# Designing a minibinder against NlpE

The surface covered by this binder consists mostly of loops, with a few strand residues alongside, and it mixes small hydrophobic patches with acidic side chains. It belongs to the copper resistance protein NlpE of Halotalea alkalilenta. The binder is a helical protein of 65 residues.

Target sequence: MLAGCGGADDEPEQTGPTPSTDSSRVSQAGASQEDSQVQSQVFRGTLPCASCEGIETELTLRFTGDEQPSGFSLKETYKGSGEGDQVELSEGQWTQVTGTSADQNAVVYQLDPQGEHQRFFQRIDENTLRMLDLSMEPIDSQLDYELTRE

Starting binder: NLNEILKRFRKLKSKKKRRFFQKYPKEIIRLIKKMSPQKQEALLAMFQIYSETFQERFKKLLKKQ

Structure prediction before any mutation:
């Protein structure tokens, strides 16, 4: 593929360093980043907290090269609780759902669809997620439940 | 203390969360009324996230003030 390969004969299907259809299996090893790279979107915000000063929230959504859900990471830092800041880390699968009772065209991200602690976030625009309740309804509050893409 | 009670509430499964405050509603209401308005609002949202029925009961109790 590139002169940086220690030998163009590392892999019999990709002995030619020419960009071609033969590179599909080696593209992740050949440093091609267009078809095999998992994409991430990171959203951050401080969500309201009844028992602390705020929940600093970092949600990482991963997508395949075909833009399908691949996995998530969620970091929640409970600021200023009685014993100082407490960090909760979660990882798992997520899926996309279309439609809520309020908006049939809504794009909703569902974390842990088979788990006990599901979370729902509506994608308001390319840069903004808004937390929903477990019925995928808007939270009836004047407080801010949005995460912003970094 | 209310912070300890809320920590336990967060860790409960969904059906146990609904029953958590039924046992001592008057004492819990008194403690919540001493919270800042922002924390009261966050608590109501938390109840909505986990139980709409619980939130409705709680809003009714707050209106009596």

All structures and binding effects here, however plausible, are computed rather than measured. Each mutant is built on the running best, initially the starting binder, and compared with it. Mutated positions always belong to the binder.

## 1. K7→T + R10→Y

In the first helix, K7 grazes target E83 and Q86, while R10 rests against target Y78. Predicted binding is about the same, so the starting binder stays. T7 makes no lasting contact, and Y10 only brushes Y78 and the target's C49–S51 loop. Neither original side chain seems essential here.

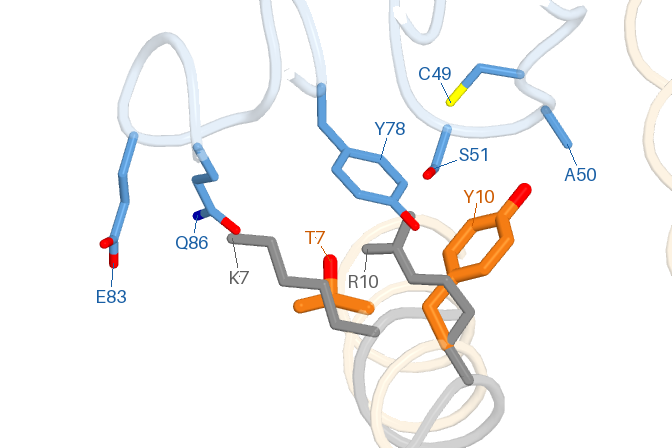
R10→Y and K7→T near target C49–S51, Y78, E83 and Q86, with old side chains gray, new ones orange and target residues blue. Only one of the repeated predictions is pictured each time, with dashes for its possible hydrogen bonds; some don't hold up in repeat predictions, and the text doesn't count them.

## 2. K13→V + E41→R + E52→Y

Loop residue K13 lies against target E116, and E52 sits near the like-charged target D133. In helix 4, E41 hydrogen-bonds to target S141 and the Q142 backbone and touches L143. The mutant is predicted to bind more weakly and is dropped. It cannot be placed reliably on the target. Reversing the charge at 41 may disrupt those hydrogen bonds, but no mutation is isolated.

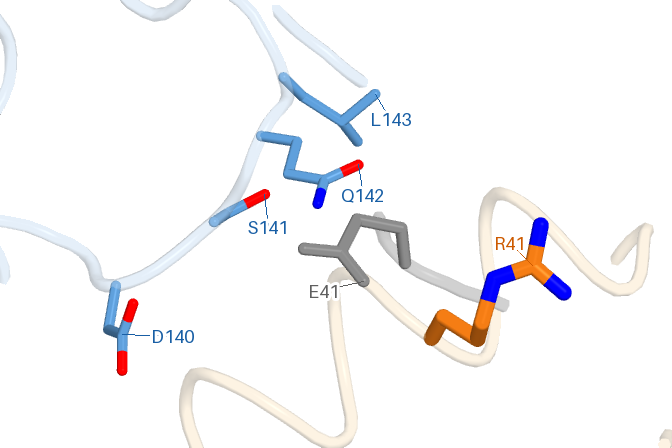
E41→R beside target D140–L143.

## 3. K39→L + E41→A

K39, also in helix 4, leans on target A50, while E41 holds the target's S141–L143 stretch. Weaker binding is predicted, and the position of the binder is again uncertain. Alanine cannot supply glutamate's side-chain hydrogen bonds, though the lost lysine could matter as much.

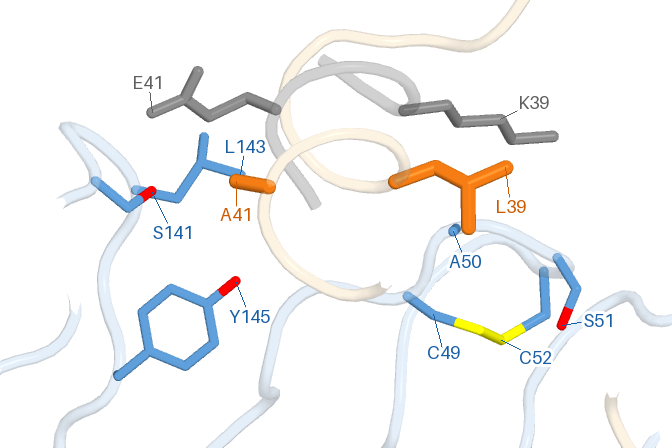
E41→A and K39→L laid onto the earlier design's pose, near target C49–C52, S141, L143 and Y145.

## 4. K7→A + Q48→R + Y50→F

K7 and Y50 touch the target only lightly, at E83/Q86 and L134 respectively. Q48, in helix 4, hydrogen-bonds to target D133 and the backbone of P138 and D140. This mutant is predicted to bind more weakly, with no dependable pose. Although the site is acidic, arginine may be too long to reproduce glutamine's bonds.

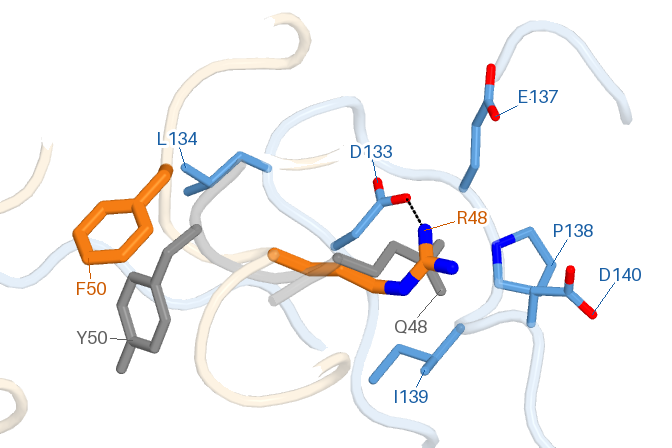
Q48→R and Y50→F near target D133, L134 and E137–D140.

## 5. N3→A + K39→I

N3 skims target S51, and K39 contacts target A50. The prediction is for weaker binding, so the starting binder remains the running best. No reliable complex emerges to explain this, but β-branched isoleucine suits a helix less well than lysine and carries no charge.

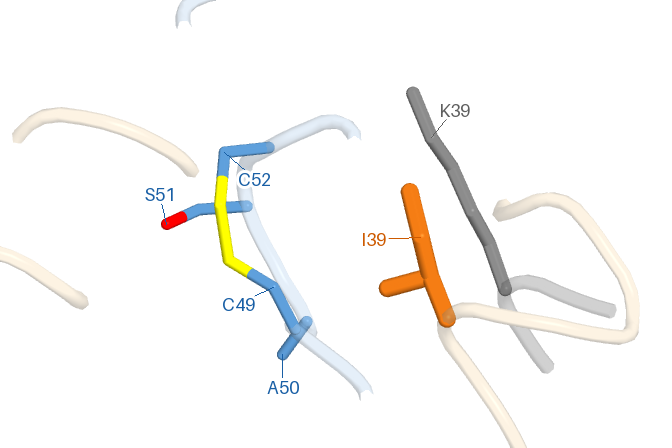
K39→I beside target C49–C52.

## 6. K7→R + E52→L

K7 is marginal to the interface, near target E83 and Q86, whereas E52 brings a negative charge close to target D133. The mutant is predicted to bind more tightly and becomes the running best. R7 merely grazes E83, and L52 has no stable partner in this model. Relief of charge repulsion is the likeliest cause, although removing E52 did not rescue mutant 2.

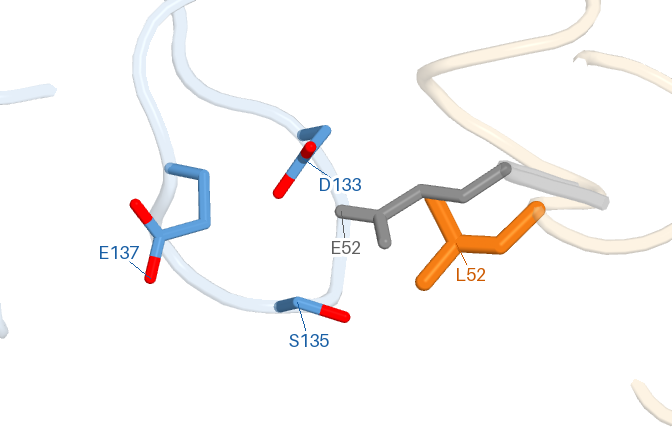
E52→L near target D133, S135 and E137.

## 7. F9→L + F54→Y

Neither F9, in helix 1, nor F54, in helix 5, makes lasting contact with the target. Predicted binding weakens, and the pair is discarded. The replacements also stay clear of the target, yet the binder shifts and its S14 loses a hydrogen bond to the target E116 backbone. The phenylalanines may support the binder's own fold.

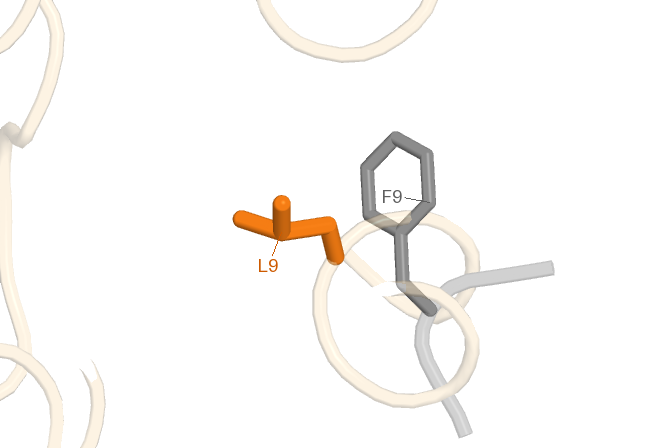
F9→L with the old binder laid onto the new pose and no target residue close enough to draw.

## 8. N3→S + Y50→H + S51→A

Binder N3 brushes target S51. In the loop after helix 4, binder Y50 grazes target L134 and binder S51 has no regular partner. Tighter binding is predicted, and all three mutations are carried forward. S3 stands free, H50 lies against target R119, and A51 meets L134; binder I49 also gains contact with target Y145. The loop probably seats better, with alanine's methyl group suiting the nonpolar leucine.

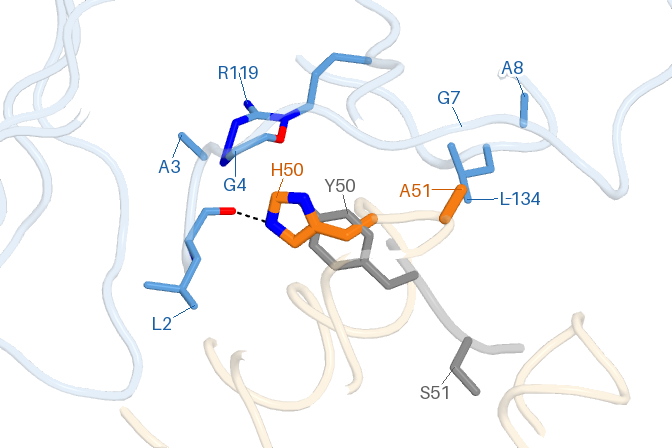
Y50→H and S51→A, with target residues including R119 and L134.

## 9. S14→K + I49→Y + T53→I

I49, at the end of helix 4, nestles among target M131, I139 and Y145. S14 has no steady partner, and T53 skims target E116 and H117. This mutant is predicted to bind more weakly and is set aside. In a shifted pose, K14 forms a backbone hydrogen bond with E116, I53 loses touch, and Y49 lies along target M131–L134, away from I139 and Y145. Tyrosine may be too large for the hydrophobic patch.

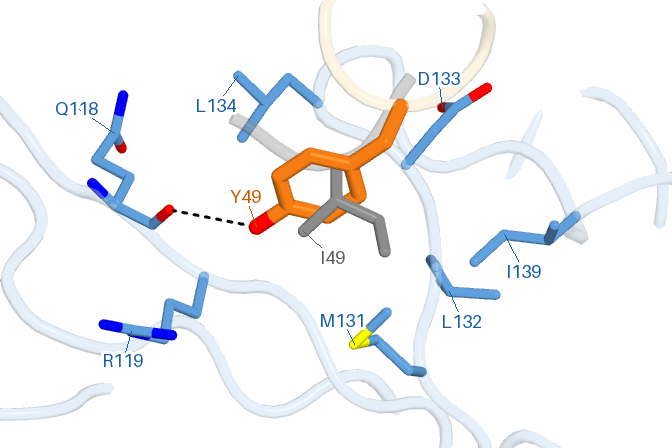
I49→Y among target R119, M131–L134 and I139.

## 10. K16→R + E41→K + L52→I

In the running best, E41 rests on target L143 and L52 now reaches target E116, while K16 makes no lasting contact. The mutant is predicted to bind far more weakly. The binder moves: K41 only brushes target S141, Q142 and Y145, I52 turns to D133 and L134, and R16 stays free. Binder I49 also leaves target Y145. Each replacement of E41 has accompanied a predicted loss, suggesting that glutamate helps position helix 4.

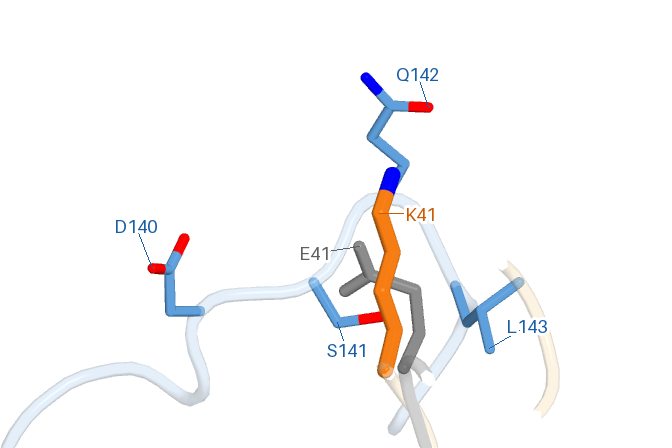
E41→K beside target D140–L143.

## 11. L44→Y + R57→Q

L44 grazes target D140. From helix 5, R57 hydrogen-bonds to target Y78 and forms a salt bridge with E88. Binding is predicted to weaken, so neither mutation is kept. Y44 gains a hydrogen bond to D140, but the shorter, neutral Q57 loses both partners, which probably outweighs the gain.

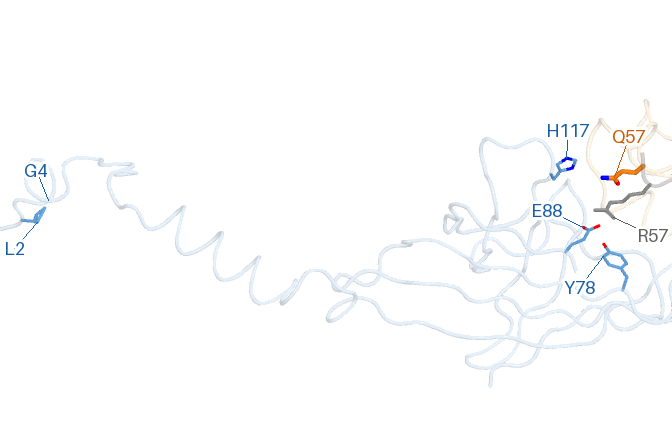
R57→Q, with target residues including Y78, E88 and H117.

## 12. K13→R + Q48→K

K13 now forms salt bridges with target D133 and E137. Q48 hydrogen-bonds to the backbone of target L134 and D140. The mutant is predicted to bind more weakly. R13 loses the salt bridges and just reaches target E116, while K48 keeps the L134 bond but lets go of D140. Side-chain geometry seems to matter more here than added positive charge.

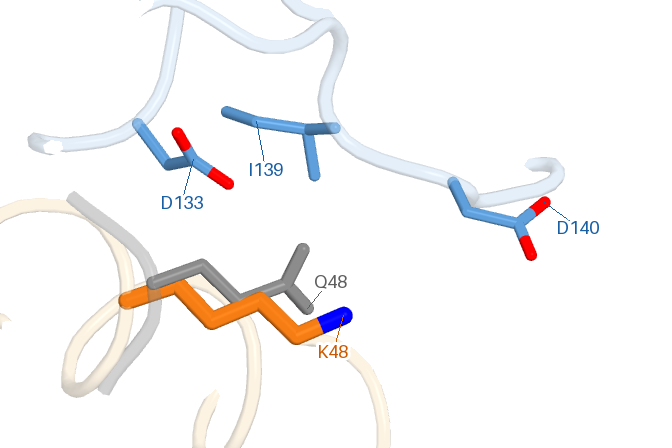
Q48→K near target D133, I139 and D140.

## 13. I32→A + Q38→E

I32, in helix 3, has no steady target contact, and Q38, in helix 4, lightly touches target L143. With tighter binding predicted, this mutant becomes the running best. A32 remains off the interface, E38 settles against L143, and binder L61 gains contact with target A50. Closer packing may contribute, but the contacts do not explain why a negative charge would help.

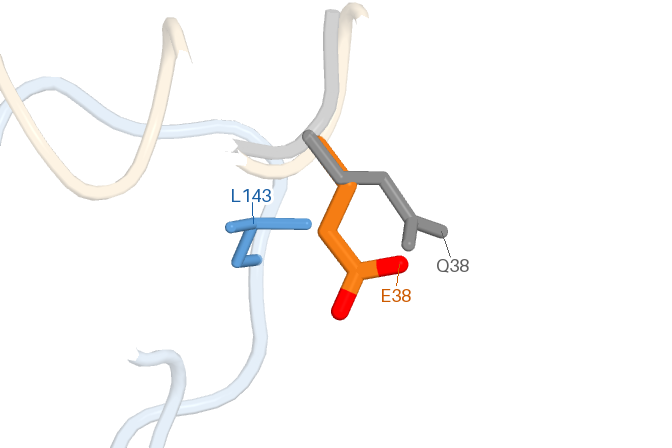
Q38→E beside target L143.

## 14. M46→E + F58→L

M46, in helix 4, and F58, in helix 5, both lack lasting target contacts. The mutant is predicted to bind more weakly. E46 grazes target A50 and L58 stays clear, but the pose changes, breaking the salt bridges from binder R8 to target D140 and binder K13 to target D133. Disturbed packing within the binder is a plausible cause.

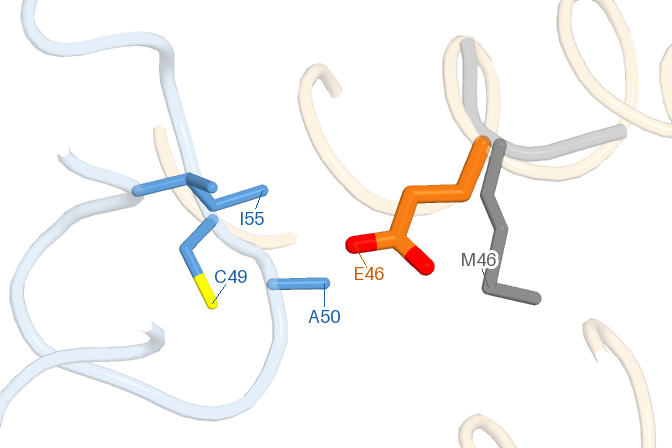
M46→E near target C49, A50 and I55.

## 15. K15→S + F54→Y + F58→L

None of these residues, K15 in helix 2 or the phenylalanines in helix 5, engages the target steadily. Predicted binding is weaker, and the running best stands. S15 makes a backbone hydrogen bond with target E116, but the binder shifts and loses the same R8 and K13 salt bridges. Mutants 7 and 14 likewise changed these phenylalanines and moved, which suggests a structural role.

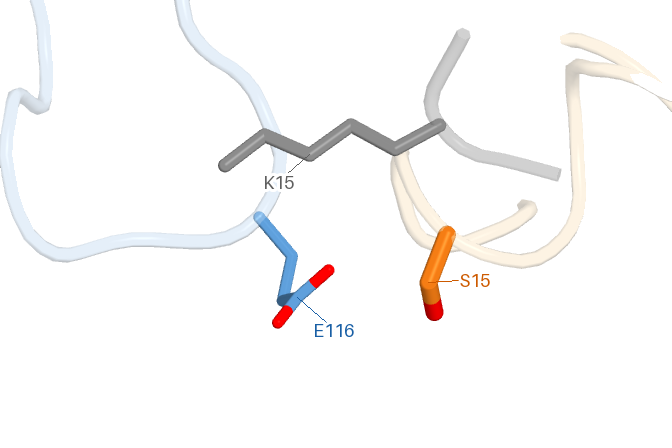
K15→S near target E116, with the old binder laid onto the new pose.

## 16. K39→L + L43→M

K39 and L43, a helical turn apart, both press on target A50. Far weaker binding is predicted. M43 keeps that contact, but L39 only skims target C49 and A50, and the displaced binder loses its salt bridges to D140 and D133. This loop may demand a precise fit that hydrophobicity alone cannot provide.

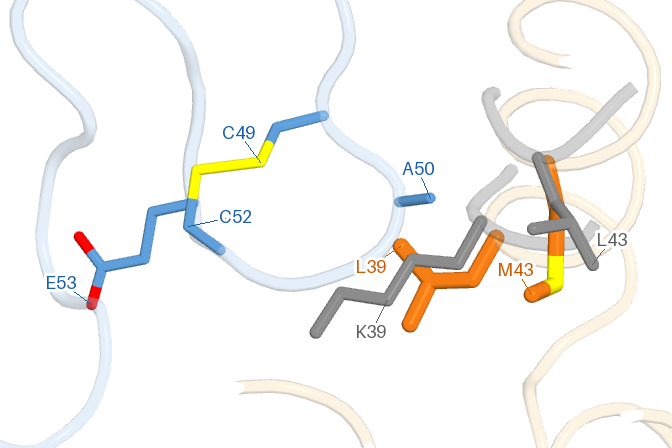
K39→L and L43→M near target C49, A50, C52 and E53.

## 17. R18→Y + L52→D

R18, in helix 2, has no regular partner, and L52 lies against target E116. The mutant is predicted to bind more weakly and is rejected. Y18 stays free and D52 moves to target L134, as another shift breaks the salt bridges to D140 and D133. Returning a carboxylate to this acidic region probably revives the repulsion.

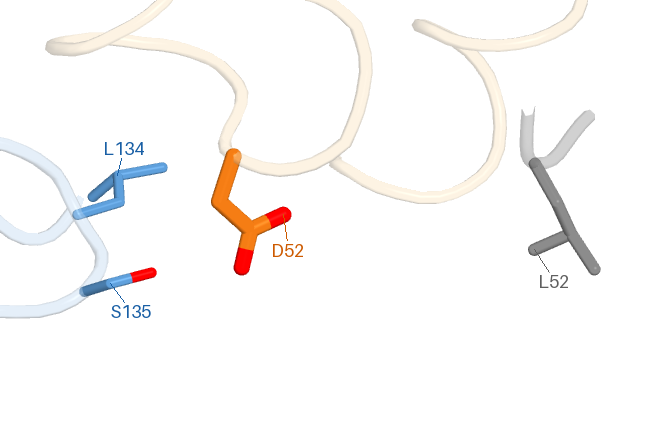
L52→D near target L134 and S135, with the old binder laid onto the new pose.

## 18. K17→F + K39→R + L52→I

K17 brushes target L134, K39 rests on target A50, and L52 on target E116. This mutant is predicted to bind far more weakly. F17 loses contact, I52 keeps E116, and R39 adds a hydrogen bond to the target C52 backbone. Elsewhere, binder R57 loses its salt bridge to target E88, though the contacts hardly explain so large a drop. L52→I also appeared in mutant 10, making it a suspect.

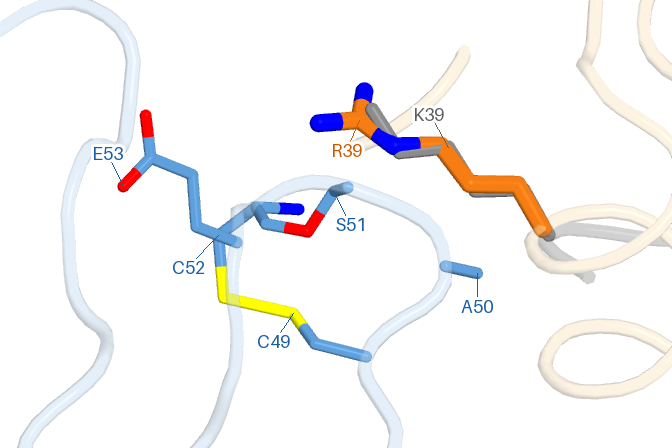
K39→R beside target C49–E53.

## The resulting design

The best design overall is mutant 13, which carries N3→S + K7→R + I32→A + Q38→E + Y50→H + S51→A + E52→L. It is predicted to bind far more tightly than the starting binder, with a confidently modelled interface.

Final binder: NLSEILRRFRKLKSKKKRRFFQKYPKEIIRLAKKMSPEKQEALLAMFQIHALTFQERFKKLLKKQ

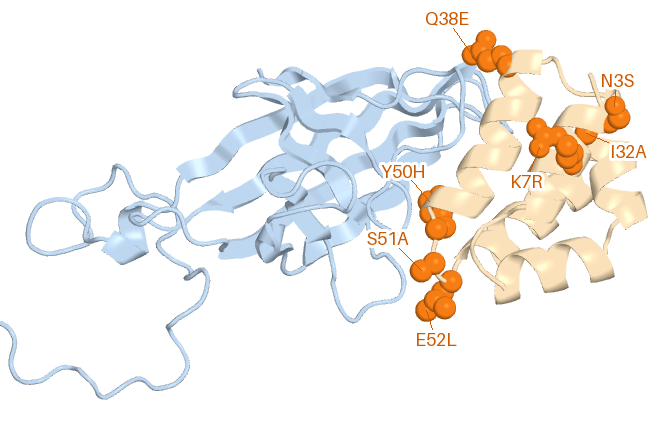
The whole final complex, with the target pale blue, the binder pale orange and side chains that differ from the start as orange spheres.

## What this target wants

The predictions favor helix 4 as the center of the interface. Small alanines at 42 and 45 fit against target P48–A50 and Y145, K39 and L43 cover A50, and E38 and E41 rest on L143. Glutamine at 48 reaches the target backbone at D140, and a compact hydrophobic residue, I49, fills the M131/I139/Y145 patch. The following loop fares best with alanine at 51 and leucine at 52.

Around this center, the predictions favor well-placed positive charges: R8 at target D140, K13 at D133 and E137, and R57 at E88. They disfavor an acid or isoleucine at 52, a basic residue at 41 or 48, a bulky ring at 49, and replacement of K39 or the helix 5 phenylalanines. Because every mutant combines mutations, these preferences remain inferences.